Nanobody substitutions against a LytTR family transcriptional regulator

A phenylalanine sits on a strand of the target, a LytTR family transcriptional regulator from Bacillota, offering an aromatic ring amid a mixture of charged and aliphatic side chains. The binder facing this site is a nanobody (VHH). Every structure here is computed, and every statement about binding is a prediction drawn from a modeled interface, not a measurement.

Target sequence: MVSILRSFDKKLIGNKGGKTHIIDFKDALYFDSVDKTSFIYTMDNVYETALKLYEIEERLSGMGFFRSSKSQIVNIAKISSLCPDFGGRIEVTLQNGEKLIVSRKYAKELKERLNL

Starting nanobody: EVQLVESGGGLVQPGGSLTLSCAASGFTFIDYDMAWYRQAPGKKRELVAGILVDGGTKYMDSVKGRFTISRDNAKNSVYLQMNSLRAEDTAVYYCAARRSTMADYPYWGQGTLVTVSS

The predicted pose of the binder on its target:
Amino acid sequence: MVSILRSFDKKLIGNKGGKTHIIDFKDALYFDSVDKTSFIYTMDNVYETALKLYEIEERLSGMGFFRSSKSQIVNIAKISSLCPDFGGRIEVTLQNGEKLIVSRKYAKELKERLNL
Amino acid sequence: EVQLVESGGGLVQPGGSLTLSCAASGFTFIDYDMAWYRQAPGKKRELVAGILVDGGTKYMDSVKGRFTISRDNAKNSVYLQMNSLRAEDTAVYYCAARRSTMADYPYWGQGTLVTVSS
Repeated sequence: MVSILRSFDKKLIGNKGGKTHIIDFKDALYFDSVDKTSFIYTMDNVYETALKLYEIEERLSGMGFFRSSKSQIVNIAKISSLCPDFGGRIEVTLQNGEKLIVSRKYAKELKERLNL
Repeated sequence: EVQLVESGGGLVQPGGSLTLSCAASGFTFIDYDMAWYRQAPGKKRELVAGILVDGGTKYMDSVKGRFTISRDNAKNSVYLQMNSLRAEDTAVYYCAARRSTMADYPYWGQGTLVTVSS
């Protein structure tokens, strides 16, 4: 029962090309919000979602997702490398080669979470 | 549509000063990092100065102490004050923008030419 409920809570609904997709949270690299619209980024695709970032945070709580800015959530398991950026920020490279910035406000917490 | 429009380029003598401006539209300016890049003939485009959403700045070594980047969030504009200009500063100067969550600069202006010559 608990395992089934956790599996249901781990599914995300994304829209692309006029189709609804069911997305396993483990396949998500990151989420962002642009102009009040939230997006799910996987290795090969970008999906629009109706969930707000705070709702995504709540649903995926404790599952390795980290709020990296006001408008971004990153899957820690999908980070391939980190390096310092200027202004107290951190550049993270994801497994698909995409490079994101963890804002100064959240960079300290990320270092603590990763024991850096 | 994102637009970046540079202005203020021109011909100036060595030791002179020039102020470049970049007017931005089509995005929420306060969420974007801004930068000036330049490209001289036959050379790669290089970062001159950057300014973060929180006001933090970075400069290439050869311009430190001579150039100042600034932003005016009320006017959606970024500026480059260039003092003590040298012949090697001759280049097309480009305004660039990125969302503060992204490492790469996807948005570019058309450039403004700065010529430092006697």

Numbering runs sequentially along each chain and follows no antibody scheme. In the starting model, the binder's CDR1 and CDR2 loops lie against target Phe86, Arg89 and Arg104, while CDR3 makes backbone hydrogen bonds to the target strand carrying Lys99 and Ile101. Each candidate is made from, and compared with, the best design so far, called the parent sequence. All substitutions are in the binder.

The first candidate, M102R/A103S in CDR3, is predicted to leave binding about the same. Binder Arg102 keeps the methionine's contact with target Leu100 and adds a hydrogen bond to Tyr30 and a salt bridge with Glu98. Binder Ser103 gains a hydrogen bond to target Glu91 but loses the alanine's packing and backbone hydrogen bond with Lys99. The gains and losses may cancel, and the parent sequence stays.

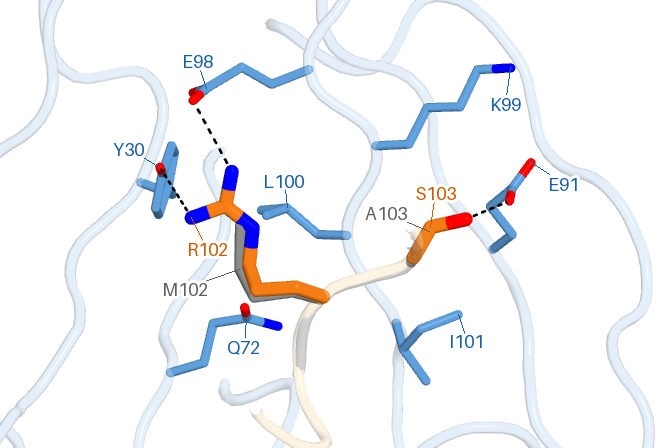
M102R/A103S, with old side chains in gray, new ones in orange and target residues, including Tyr30, Glu91, Glu98 and Lys99, in blue. Each close-up shows one of several predicted models, with close polar atoms joined by dashes; the discussion ignores those that don't recur across predictions.

L52Q/A103V also makes little difference to predicted binding. In CDR2, Gln52 rests against target Phe86 and Arg89 as the leucine does, adding a hydrogen bond to the Phe86 backbone. Binder Val103 keeps the alanine's neighbors but loses the backbone bond to target Lys99. Elsewhere, binder Asp31 gains a salt bridge with target Lys70. This looks like another even exchange, and neither substitution is kept.

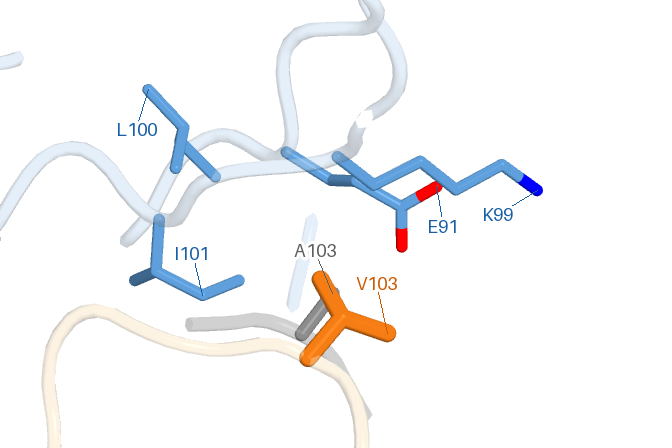
A103V beside target Glu91, Lys99, Leu100 and Ile101.

With K58Y in CDR2, predicted binding is essentially unchanged. The tyrosine lies against target Phe86 just as the lysine does, while binder Leu52 loses its contact with that ring. An aromatic side chain here seems to bring no net gain alone, so the parent sequence stands.

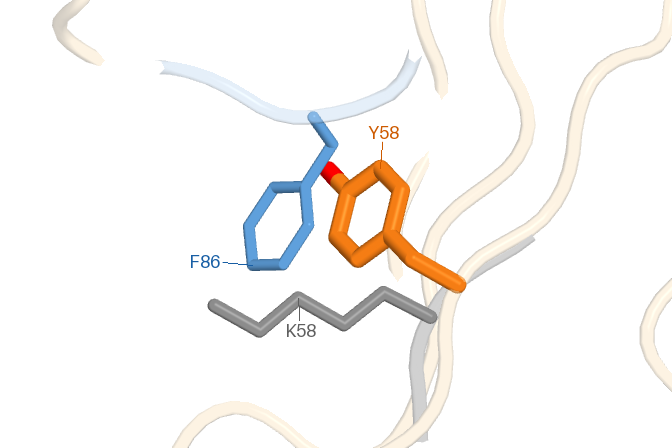
K58Y next to target Phe86.

G56Y/K58Y is predicted to boost binding greatly. Binder Gly56 in CDR2 only grazes target Phe86, whereas Tyr56 settles against both Phe86 and Gly87, and binder Tyr58 also meets Phe86. A target glycine leaves its backbone open to a flat ring, so the tyrosines plausibly cover this patch together. Since K58Y alone is neutral, adding Tyr56 makes the difference, although it may need its neighbor. This candidate becomes the parent sequence.

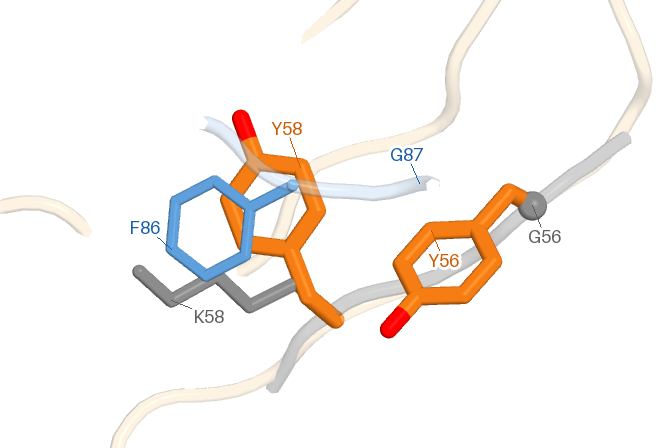
G56Y/K58Y with target Phe86 and Gly87.

D54E, also in CDR2, has no appreciable effect on predicted binding. Binder Asp54 forms a salt bridge with target Arg104, and the glutamate, one methylene longer, pairs with target Arg89 instead. One ion pair apparently serves as well as the other, and Asp54 is retained.

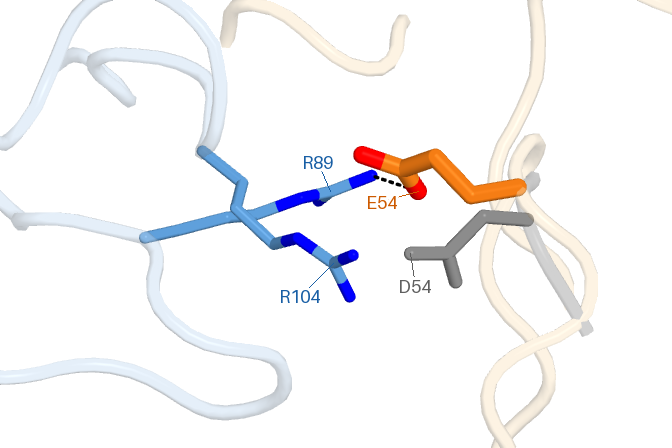
D54E with target Arg89 and Arg104.

L52E/Y58E is predicted to diminish binding sharply. In the parent sequence, binder Leu52 touches target Phe86 and Arg89, and binder Tyr58 leans on Phe86. The candidate cannot be placed reliably on the target, so its contacts are unknown. Two carboxylates around a nonpolar ring would be costly to strip of water, which is a possible cause, but their effects cannot be separated. Both are discarded.

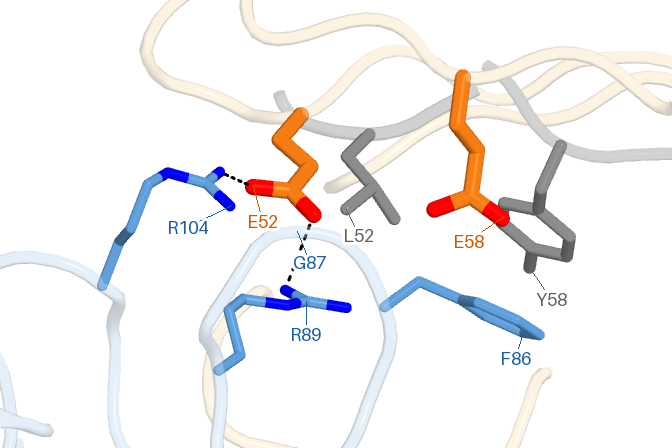
L52E/Y58E near target Phe86, Gly87, Arg89 and Arg104.

For Y56A, the prediction is greatly diminished binding. The tyrosine's contacts with target Phe86 and Gly87 vanish, and the alanine finds no lasting partner. A new contact between binder Arg99 and target Val34 evidently does not compensate. This single substitution supports the idea that position 56 needs a side chain large enough to reach the patch, and Tyr56 stays.

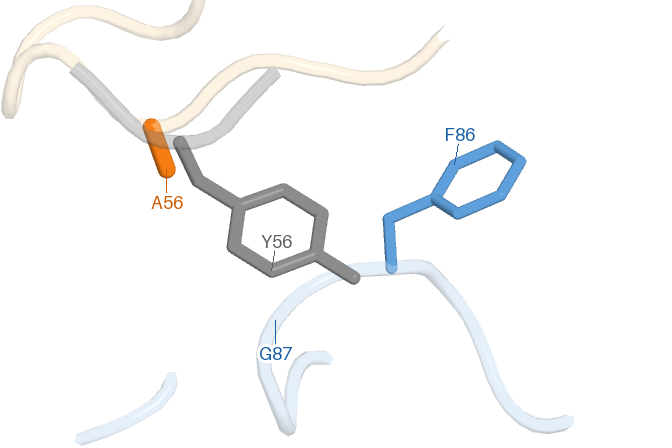
Y56A beside target Phe86 and Gly87.

D33S/R99N, spanning CDR1 and CDR3, is predicted to diminish binding severely. In the parent sequence, binder Asp33 forms a salt bridge with target Arg89, and binder Arg99 forms another with target Asp32. Both replacements are shorter and uncharged, and the modeled complex is too uncertain to read. Removing two complementary charges at once is a likely cause, though neither can be singled out. The candidate is set aside.

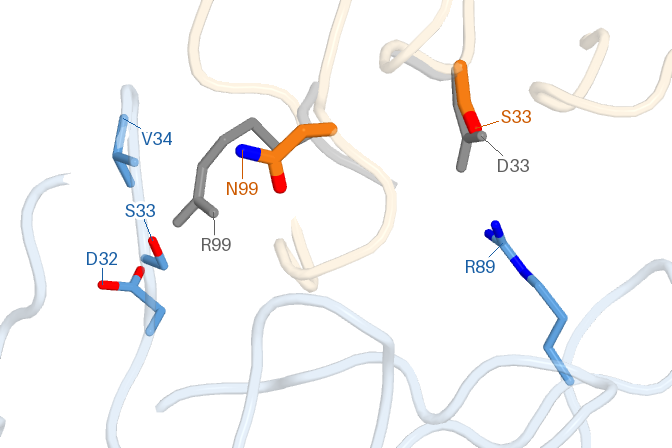
D33S/R99N laid onto the parent sequence's pose, with target Asp32, Ser33, Val34 and Arg89.

Y58K/S100A is predicted to diminish binding by a wide margin. The contacts do not explain why: binder Lys58 still lies against target Phe86, and Ala100 in CDR3 brushes target Arg89 and Ile101 as lightly as the serine does. Binder Tyr56 may need a second ring beside it, or the serine may help shape CDR3. The parent sequence is unchanged.

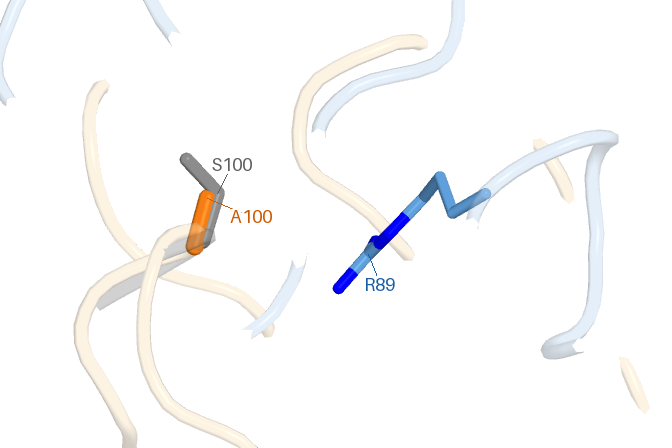
S100A beside target Arg89.

In CDR3, M102F is predicted to boost binding. The methionine rests on target Leu100, and the phenylalanine keeps that contact while also reaching target Tyr30. A broad, rigid ring probably suits this pair of aliphatic and aromatic side chains, burying more nonpolar surface than a thin, flexible chain can. Phe102 joins the parent sequence.

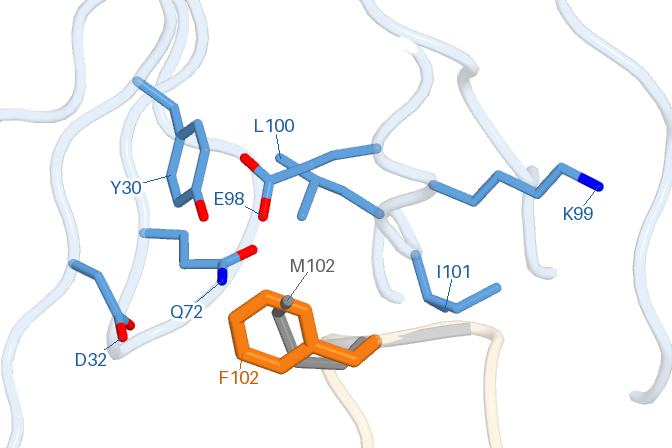
M102F among target residues including Tyr30, Glu98 and Leu100.

The CDR2 pair L52D/T57A brings a predicted boost in binding. Binder Asp52 gives up the leucine's contact with target Phe86, stays against Arg89, and forms salt bridges with both Arg89 and Arg104. Binder position 57 has no consistent partner as either threonine or alanine. The new ion pairs are an appealing explanation, although an effect of Ala57 on the loop cannot be excluded. The contrast with L52E/Y58E could reflect the glutamate's extra length or the loss of Tyr58 in that candidate. Both new substitutions are carried forward.

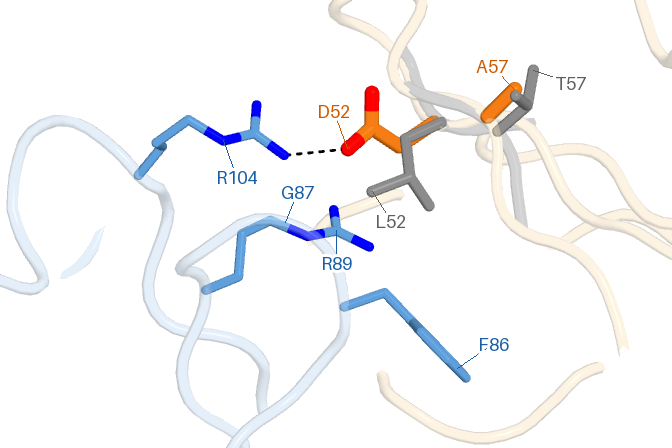
L52D/T57A with target Phe86, Gly87, Arg89 and Arg104.

With D33E/R99L, binding is predicted to diminish steeply, and no dependable arrangement of the complex emerges. Binder Arg99 in the parent sequence pairs with target Asp32 and hydrogen-bonds to Ser71, and a leucine side chain can do neither. Binder Glu33 keeps the charge that the aspartate presents to target Arg89, but may hold it in a less useful place. Either change could contribute, and neither is kept.

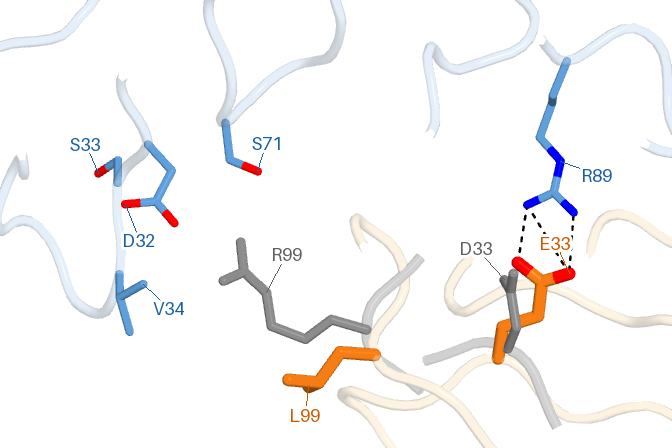
D33E/R99L near target Asp32, Ser33, Val34, Ser71 and Arg89.

D31Y in CDR1 is predicted to diminish binding greatly. Binder Asp31 makes a salt bridge with target Lys70 in the parent sequence, whereas the tyrosine finds no stable contact. The hydrogen bond from binder Thr101 to target Gln72 disappears too, suggesting that the ion pair helps seat the neighboring loop. A ring seems a poor replacement for a negative charge opposite this lysine, so Asp31 remains.

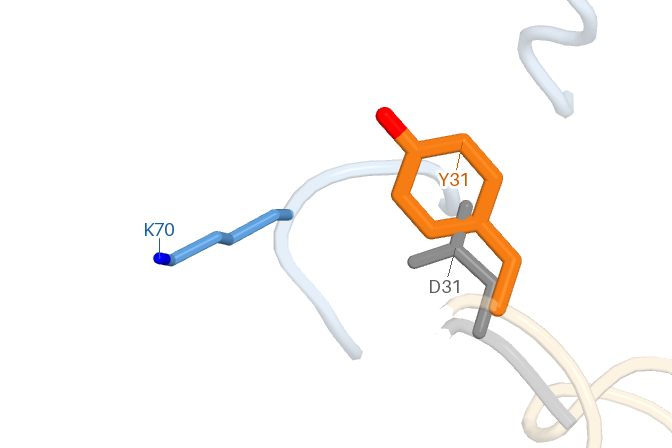
D31Y beside target Lys70.

For R98Q/A103W in CDR3, the prediction is much diminished binding, with a model too unsure to supply new contacts. Binder Arg98 sits close to the like charge of target Arg89, but it also forms a salt bridge with target Asp85, which glutamine cannot replace. Binder Ala103 tucks against target Glu91, Lys99 and Ile101 and bonds to the Lys99 backbone. A tryptophan there might push the two backbones apart, though its share of the loss is unknown. The parent sequence stands.

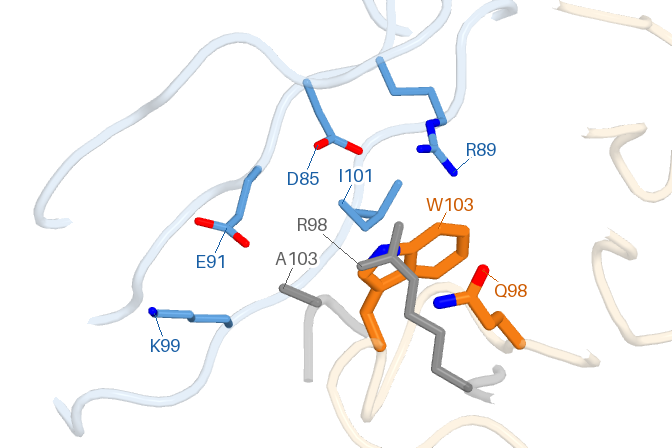
R98Q/A103W with target Asp85, Arg89, Glu91, Lys99 and Ile101.

S100Y/T101L is predicted to diminish binding heavily. In the parent sequence, binder Ser100 makes a backbone hydrogen bond to target Arg89. Binder Thr101 touches and hydrogen-bonds to target Gln72, while its backbone pairs with that of target Ile101. The candidate's position on the target is unresolved, but both replacements are bulkier, and leucine lacks the threonine's hydroxyl. Crowding of this close-fitting stretch of CDR3 is a reasonable guess, and both are dropped.

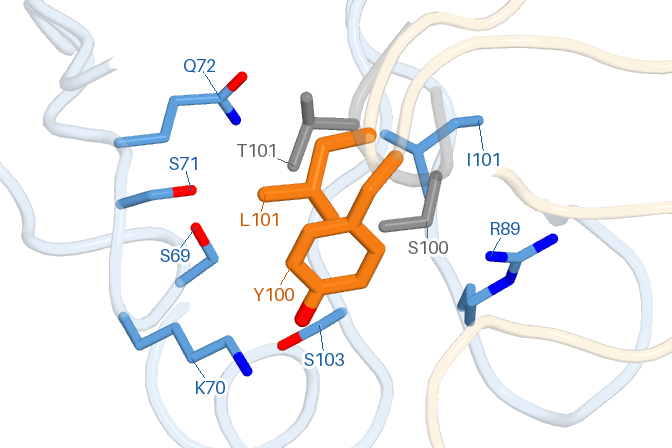
S100Y/T101L among target residues including Ser71, Gln72, Arg89 and Ile101.

Under T101S/F102L, predicted binding is again sharply diminished, and the complex cannot be modeled with confidence. Serine keeps a hydroxyl but lacks the methyl group that may help binder Thr101 fit against target Gln72. Leucine stays nonpolar but lacks the ring with which binder Phe102 spans target Tyr30 and Leu100. Even conservative changes may therefore loosen the fit, although this pair does not reveal which matters more. Neither is adopted.

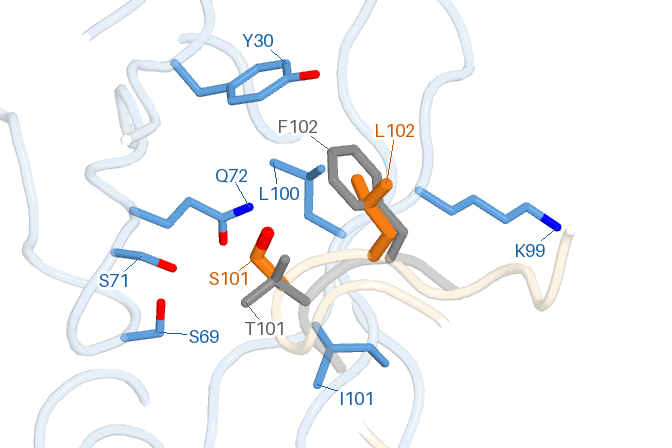
T101S/F102L near target residues including Tyr30, Gln72, Leu100 and Ile101.

R99Q is predicted to diminish binding. The glutamine loses the arginine's salt bridge with target Asp32 and its hydrogen bond to Ser71, and makes no persistent contact of its own. Binder Thr101 also loses its hydrogen bond to target Gln72. This substitution isolates position 99 and suggests that polarity is not enough without the arginine's charge and reach, consistent with the earlier candidates carrying asparagine or leucine there. Arg99 is retained.

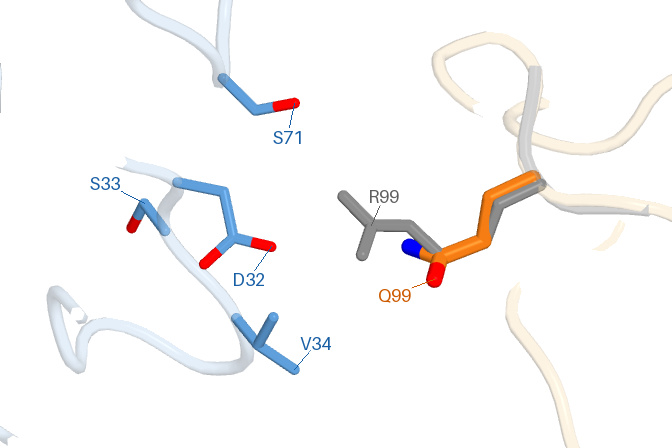
R99Q beside target Asp32, Ser33, Val34 and Ser71.

The best design overall carries L52D/G56Y/T57A/K58Y/M102F. Together these substitutions are predicted to boost binding greatly over the starting nanobody, and the interface is modeled with confidence.

Final nanobody: EVQLVESGGGLVQPGGSLTLSCAASGFTFIDYDMAWYRQAPGKKRELVAGIDVDGYAYYMDSVKGRFTISRDNAKNSVYLQMNSLRAEDTAVYYCAARRSTFADYPYWGQGTLVTVSS

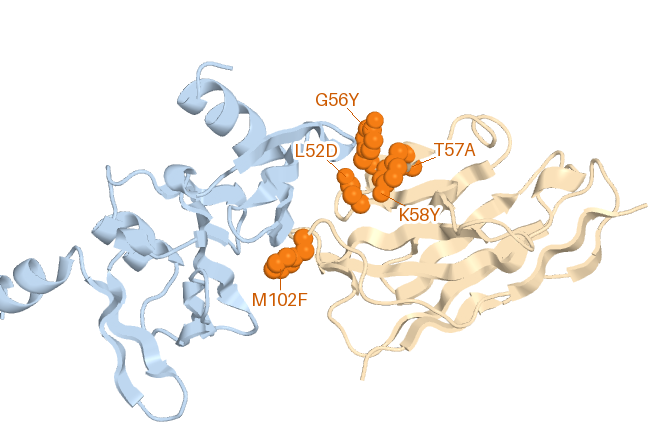
The whole final complex, with the target in pale blue, the binder in pale orange and the side chains of L52D/G56Y/T57A/K58Y/M102F as orange spheres.

Against this target, the predictions favor aromatic side chains on two patches. Binder Tyr56 and Tyr58 cover the surface around target Phe86 and Gly87, and binder Phe102 spans target Tyr30 and Leu100. Around these rings, the favored design matches charges. Binder Asp31 faces target Lys70, binder Asp33, Asp52 and Asp54 gather around target Arg89 and Arg104, and binder Arg98 and Arg99 meet target Asp85 and Asp32, respectively. Single substitutions give the most direct support for Asp31, Tyr56, Arg99 and Phe102, while position 54 accepts either acid.

The predictions also favor keeping the small binder residues Ser100, Thr101 and Ala103, where CDR3 runs along the target strand. They argue against shrinking position 56 or removing the charge at 31 or 99. With less certainty, because the changes come in pairs, they also argue against replacing Asp33, putting a charge in place of Tyr58, or adding large side chains at 100, 101 or 103.